Redesigning a minibinder against a glycosyl transferase family 1 protein

The target is a glycosyl transferase family 1 domain-containing protein from Enterobacterales, possibly just one domain of it: MLYLGRIHFTGQKNLKDLLDAASKLTTTWSLDILGDGEDYARCLAYADSLGIAQHITWHGWQDNSWDYIEKNIKEVTCLVLTSSMEGLPLVLLEAIARGIYCVSSDCVSGPSDIIKDGINGQLYETYNVDELVSILDAPDFCKTLPDQEIVKDSIHDFYEDAYMTNFKNILQQRKQGTL

The starting design is a 74-residue helical minibinder: SGPEIMKETLEMVKRLMATEMMLGNEKMAIRFFRTFREVFGDEDIAKLSPANRARFDELQRMYQKAIAIYKAKQ

A model of the two together, with the target as the first chain:
């Protein structure tokens, strides 16, 4: 499993839910975490308290994160996003463009515009850790994933007007913040 | 801060455009840049810090490259 992003214990990225889900998995797993944030030490301590620290590699922040992943991480089965809130989750687009299957919370907003359920990823209800566990711990999860080319092709020509409207709305909000 | 928000915005647009260019979808890279320019007009670009102007100039170069590749495929 791969996580790439800012490190929040709860808050926007809500890494707590990923750590809680990982602690409940009965299949063999490993978790690679790329990023940093104020909650890094808290997330590290929490993973240790759950008894899962040995299955997690904390890579820190990397300048060219995808180049680093290709060189240093042997196999990425899926990317996992457990956010409570997103604007435009670019990491999902970037992973899918590389043929990486994504499991994401169905938070507001963005994941449902990008994830095509069962094709390039799966959505679970935000905060529903048990649903996340059921997806990741499913029998033969790793063997039943779509081919990387199917994942890559899933968004090749599939930008709906809703996605572009969301992008424009985000830009307008950011412009207000620059005034 | 305004300059920091602008930095993050320009980096977001760059990541979107770079991802589409990697996929060979120059039409979408062009569309992301044009949508950015619909929101941030000439007056907004004129106000950029030197660092953010450099980030914008990179987007402009990516946009011109995307146009050239897109036209060559037609």
């Amino acid at each position: 499993m791969l996580y790439l992003g800012r490190i929040h214990f709860t808050g926007q990225k809500n890494l707590k839910d990923l750590l809680d889900a990982a602690s409940k998995l009965t299949t063999t797993w490993s978790l690679d975490i790329l990023g940093d944030g104020e909650d890094y030490a808290r997330c590290l301590a929490y993973a240790d308290s759950l008894g899962i620290a040995q299955h997690i590699t904390w890579h820190g922040w990397q300048d060219n994160s995808w180049d680093y992943i290709e060189k240093n991480i042997k196999e990425v089965t899926c990317l996992v996003l457990t956010s409570s809130m997103e604007g435009l989750p670019l990491v999902l687009l970037e992973a899918i463009a590389r043929g990486i299957y994504c499991v994401s919370s169905d938070c507001v907003s963005g994941p449902s515009d990008i994830i095509k359920d069962g094709i390039n990823g799966q959505l679970y209800e935000t905060y529903n850790v048990d649903e996340l566990v059921s997806i990741l711990d499913a029998p033969d999860f790793c063997k039943t994933l779509p081919d990387q080319e199917i994942v890559k092709d899933s968004i090749h020509d599939f930008y709906e007007d809703a996605y572009m409207t969301n992008f424009k709305n985000i830009l307008q909000q950011r412009k207000q913040g620059t005034l | 801060s305004g300059p920091e928000i602008m930095k993050e915005t320009l980096e977001m647009v760059k990541r979107l455009m770079a991802t589409e260019m990697m996929l060979g979808n120059e039409k979408m890279a062009i569309r992301f840049f044009r949508t950015f320019r619909e929101v941030f007009g000439d007056e907004d670009i004129a106000k950029l810090s030197p660092a953010n102007r450099a980030r914008f100039d990179e987007l402009q170069r990516m946009y011109q490259k995307a146009i050239a590749i897109y036209k060559a495929k037609q």

The site is mostly helical. The binder's first helix lies across the target's Leu90, Ala97 and Phe167 and reaches Thr178, near the end of the target chain. Its second helix covers the target's Met164, Phe167 and Leu171. Salt bridges to the target's Glu94, Asp161, Lys168 and Lys175 accompany this largely nonpolar contact.

All structures and binding effects here are computed, not measured. Each candidate makes one change to the parent sequence, meaning the best design so far, and is compared with it.

Following Leu16→Tyr, the binder is predicted to hold the target far less tightly. In the parent sequence, Leu16 projects from the first helix onto the target's Leu90 and Phe167. The tyrosine version cannot be placed reliably on the target, so its contacts are unknown. A plausible reading is that a space suited to leucine cannot take a longer, rigid ring with a polar tip. Leu16 stays.

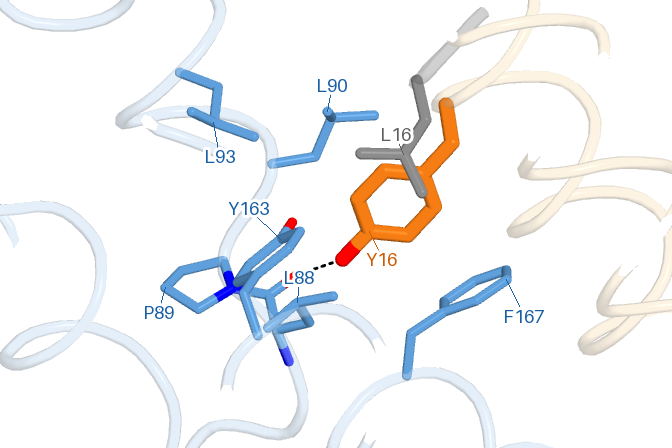
Leu16→Tyr, with the old side chain in gray, the new one in orange, and the target's Leu88, Pro89, Leu90, Leu93, Tyr163 and Phe167 in blue. Only one of the repeated predictions is pictured each time, with dashes for its possible hydrogen bonds; some don't hold up in repeat predictions, and the text doesn't count them.

Once Gly2→Ser is in the sequence, predicted affinity is about the same. Gly2, at the start of the binder's first helix, only grazes the target's Gly177 and Thr178. Serine rests against Thr178 and hydrogen bonds to its backbone, but the binder's Met6 loses its own contact with that threonine. The gain and the loss may cancel, and the change is not kept.

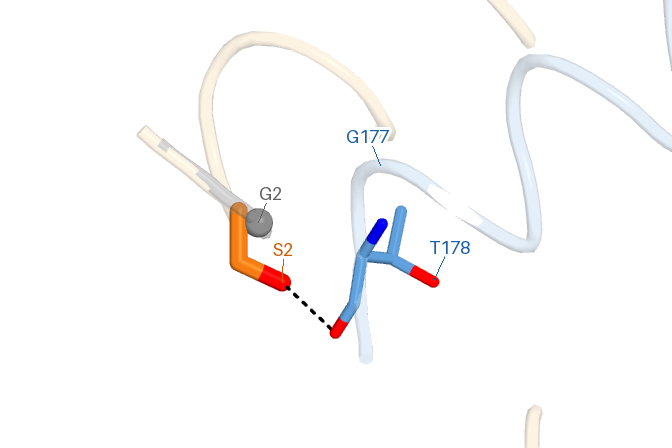
Gly2→Ser beside the target's Gly177 and Thr178.

In the Arg15→Leu candidate, computed recognition of the target is far poorer. Arg15, on the binder's first helix, does two jobs: it lies against the target's Leu90 and forms a salt bridge with the target's Glu94. Leucine could in principle supply nonpolar contact, but it has no charge to offer the glutamate. No dependable bound arrangement emerges, so blaming the missing salt bridge is an inference. The parent sequence stands.

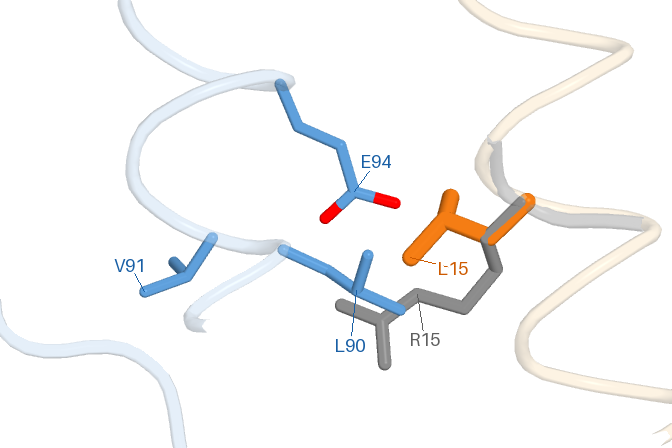
Arg15→Leu, overlaid on the pose of the parent sequence, with the target's Leu90, Val91 and Glu94.

When Arg15→Asn is modeled, the complex is strongly destabilized, and again the binder's position is uncertain. Asparagine is polar, but it is uncharged and much shorter than arginine. Since neither a greasy nor a neutral polar replacement serves, the position probably needs reach and positive charge to pass along the target's Leu90 and pair with its Glu94. Arg15 is retained.

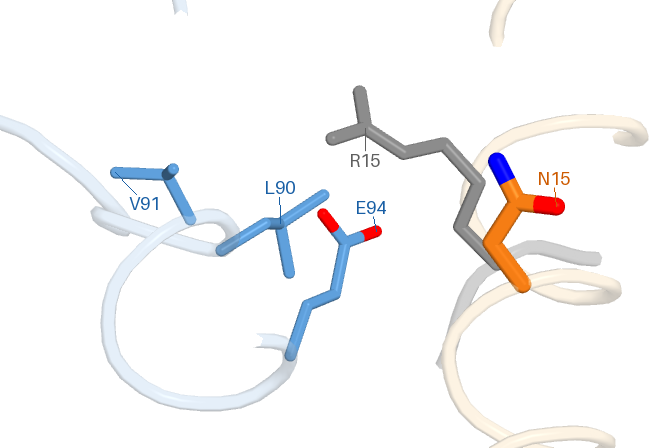
Arg15→Asn with the target's Leu90, Val91 and Glu94.

Arg34→Glu, compared with the parent sequence, is predicted to enhance affinity. Position 34 is on the binder's second helix, and neither residue makes lasting contact with the target, so the contacts do not explain the gain. Reversing the charge might ease repulsion among the binder's nearby Arg31 and Arg37, or improve longer-range electrostatics, but both ideas are speculative. Glu34 is carried forward in the new parent sequence.

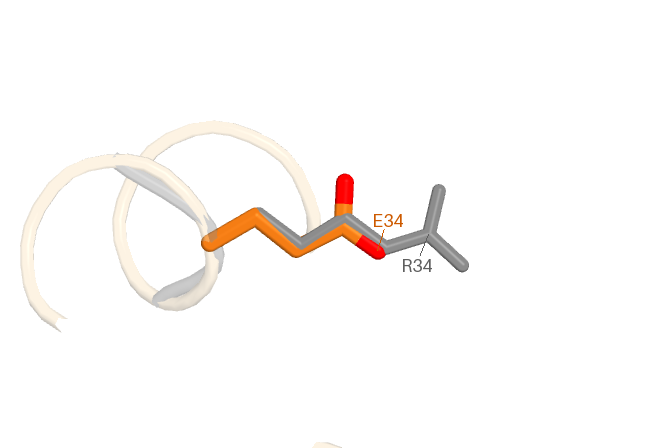
Arg34→Glu, with no target residue close enough to be drawn.

The computed effect of Gly41→Pro on binding is neutral. Gly41 sits in the loop after the binder's second helix and has no persistent contact with the target, while proline just brushes the target's Lys175. Proline restricts a backbone far more than glycine does, and the loop appears to accept that without profiting from it. The parent sequence keeps glycine.

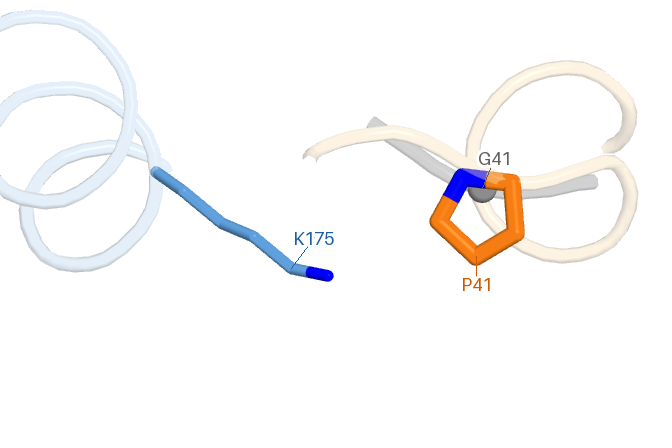
Gly41→Pro near the target's Lys175.

Following Phe36→Tyr, the binder is expected to bind about as tightly as the parent sequence. Phe36, on the binder's second helix, leans against the target's Leu171, and tyrosine does the same. The shared aromatic ring seems to provide the contact, with the added hydroxyl neither helping nor getting in the way. Phe36 remains.

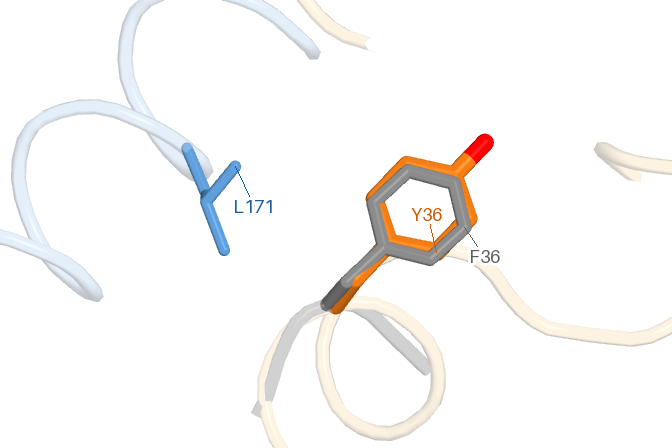
Phe36→Tyr next to the target's Leu171.

Once Glu20→Phe is in the sequence, predicted affinity is far higher. Glu20, late in the binder's first helix, touches the target's Tyr159 and hydrogen bonds to it. Phenylalanine gives up those interactions and settles against the target's Leu93 and Phe158 instead. Its neighbors gain too: the binder's Asn25 now hydrogen bonds to the backbone of Phe158, and the binder's Met28 picks up contact with the target's Phe158 and Met164.

The likely explanation is that this part of the target is a nonpolar patch. A carboxylate is costly to pull out of water, even when it finds a hydrogen bond, whereas an aromatic ring benefits from being buried against leucine and phenylalanine. The better match may also let the adjoining stretch of binder sit more snugly. Phe20 joins Glu34 in the parent sequence.

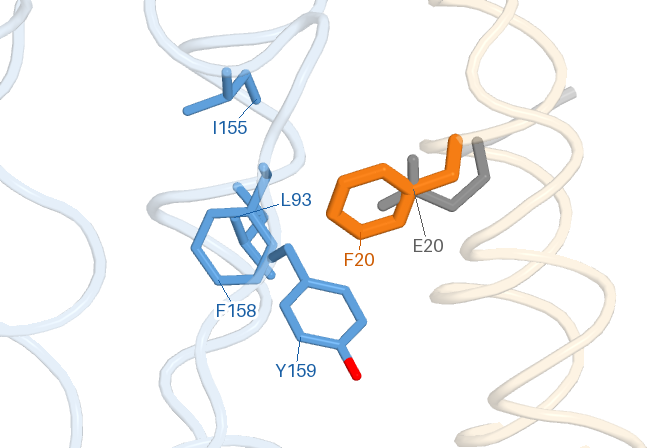
Glu20→Phe among the target's Leu93, Ile155, Phe158 and Tyr159.

In the Pro50→Gly candidate, modeled recognition of the target is essentially unchanged. Position 50 lies early in the binder's fourth helix and does not engage the target with either residue. Trading a rigid residue for a flexible one could matter to the fold, but no consequence for binding appears in the prediction. The change is set aside.

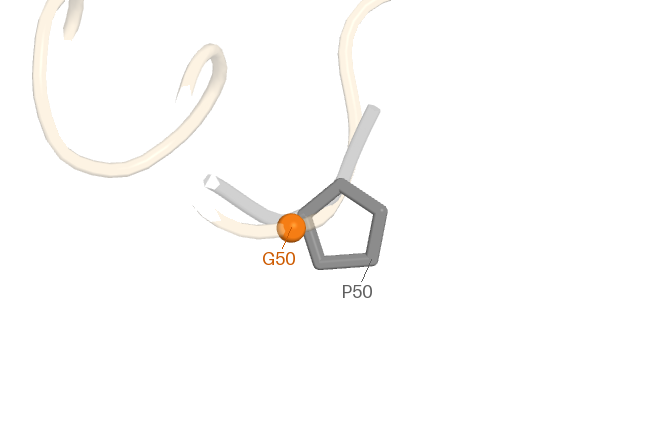
Pro50→Gly, with no target residue near enough to show.

When Ala18→Glu is modeled, the complex is about as stable as before. Ala18 belongs to the binder's first helix, which supplies much of the interface, yet neither it nor the glutamate keeps up any contact with the target. Side chains point in different directions around a helix, so a position close in sequence to important ones can still be indifferent to a new charge. Ala18 stays.

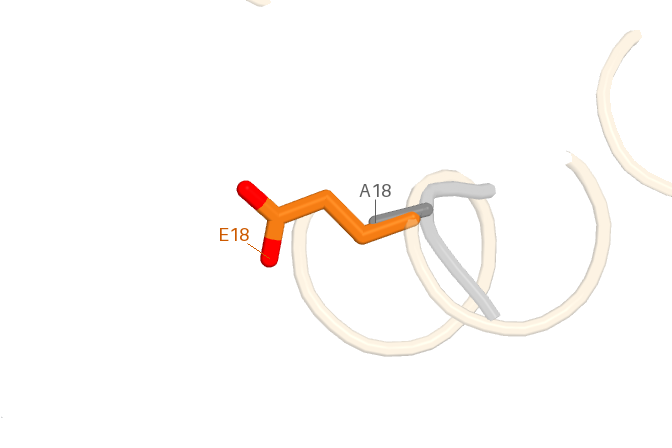
Ala18→Glu, with no target residue in drawing range.

Tyr70→Asp is predicted to preserve the affinity of the parent sequence. Replacing a large aromatic side chain with a small acid is chemically drastic, but this position, far along the binder's fourth helix, has no regular partner on the target before or after. That probably accounts for the flat result, and tyrosine is kept.

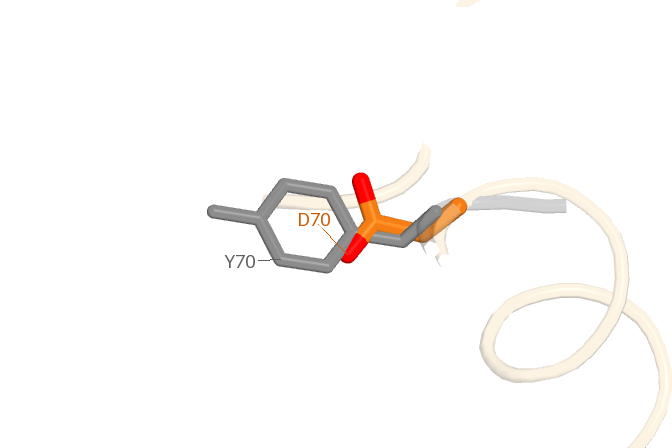
Tyr70→Asp, with the target too distant to be drawn.

The predicted effect of Lys71→Ala on binding is neutral. Like its neighbor on the fourth helix, the binder's Lys71 stays clear of the interface, and so does the alanine. Removing a positive charge here brings no evident benefit, and the parent sequence is unchanged.

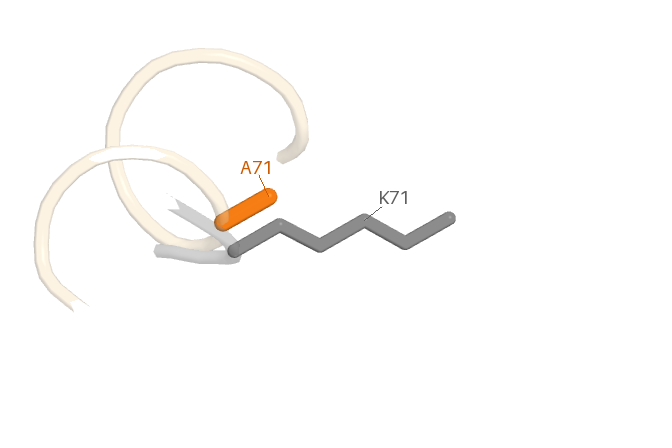
Lys71→Ala, with no target residue close enough to appear.

Following Gly41→Pro, now made in a parent sequence that carries Phe20, the binder is expected to hold the target about as tightly as it does with glycine. As before, proline introduces only a glancing touch on the target's Lys175 where glycine has no settled contact. The new interactions around the binder's position 20 do not seem to alter what this loop tolerates. Gly41 remains.

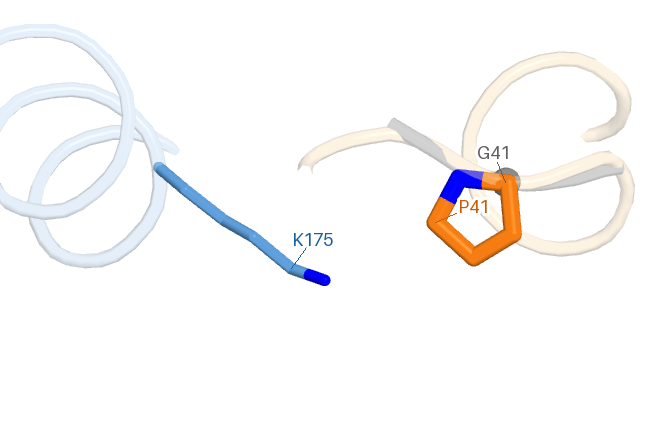
Gly41→Pro alongside the target's Lys175.

Once Gln60→Glu is in the sequence, computed affinity is about unchanged. The change turns an amide into an acid of similar size on the binder's fourth helix, where neither has a stable contact with the target. Together with the changes at positions 18, 70 and 71, it suggests that simply making the binder more negative is not enough to repeat the predicted gain from Glu34. It is not adopted.

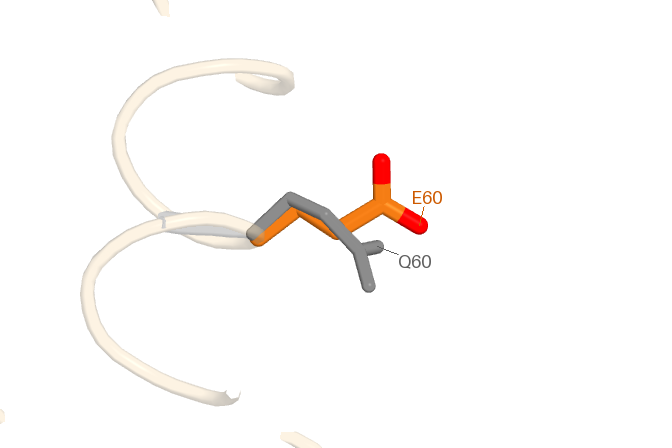
Gln60→Glu, with no target residue near enough to include.

In the Phe32→Leu candidate, predicted recognition of the target is intact. Phe32 reaches from the binder's second helix to the target's Tyr163, Met164 and Phe167. The smaller leucine loses Tyr163 but still meets Met164 and Phe167, which suggests that nonpolar bulk against those residues matters more than an aromatic ring. With nothing gained, Phe32 stays.

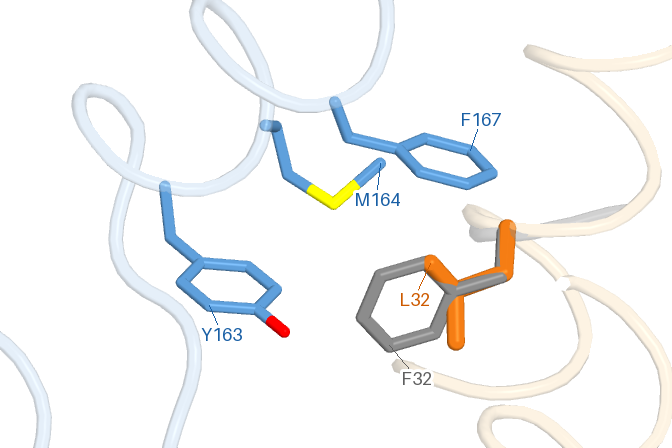
Phe32→Leu with the target's Tyr163, Met164 and Phe167.

The best design overall carries Arg34→Glu and Glu20→Phe. Its interface is modeled with confidence, and it is predicted to bind far better than the starting design.

Its sequence is: SGPEIMKETLEMVKRLMATFMMLGNEKMAIRFFETFREVFGDEDIAKLSPANRARFDELQRMYQKAIAIYKAKQ

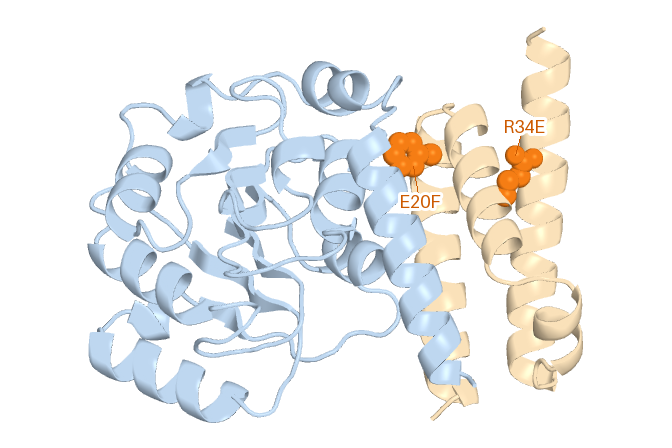
The whole final complex, with the target in pale blue, the binder in pale orange, and the changed side chains Glu34 and Phe20 as orange spheres.

Against this target, the predictions favor a broad nonpolar face built from two helices. On the binder's first helix, they favor leucine at position 16 against the target's Leu90 and Phe167, and phenylalanine at position 20 against its Leu93 and Phe158. On the second helix, position 32 takes phenylalanine or leucine against the target's Met164 and Phe167, and position 36 takes phenylalanine or tyrosine against its Leu171. The binder's Met12, Leu23, Met28, Val39 and Phe40 extend this face, though no candidate tests them.

Among polar residues, the predictions favor the binder's Arg15 paired with the target's Glu94, and glutamate over arginine at binder position 34, for reasons the contacts leave open. The modeled interface also includes untested salt bridges from the binder's Arg31, Glu38 and Asp44 to the target's Asp161, Lys168 and Lys175, respectively. Changes tried on the fourth helix and at positions 2, 18 and 41 make little difference. What the predictions argue against is putting tyrosine at position 16, replacing Arg15 with a shorter, uncharged side chain, or leaving an acid at position 20 where an aromatic ring can reach the target's nonpolar patch.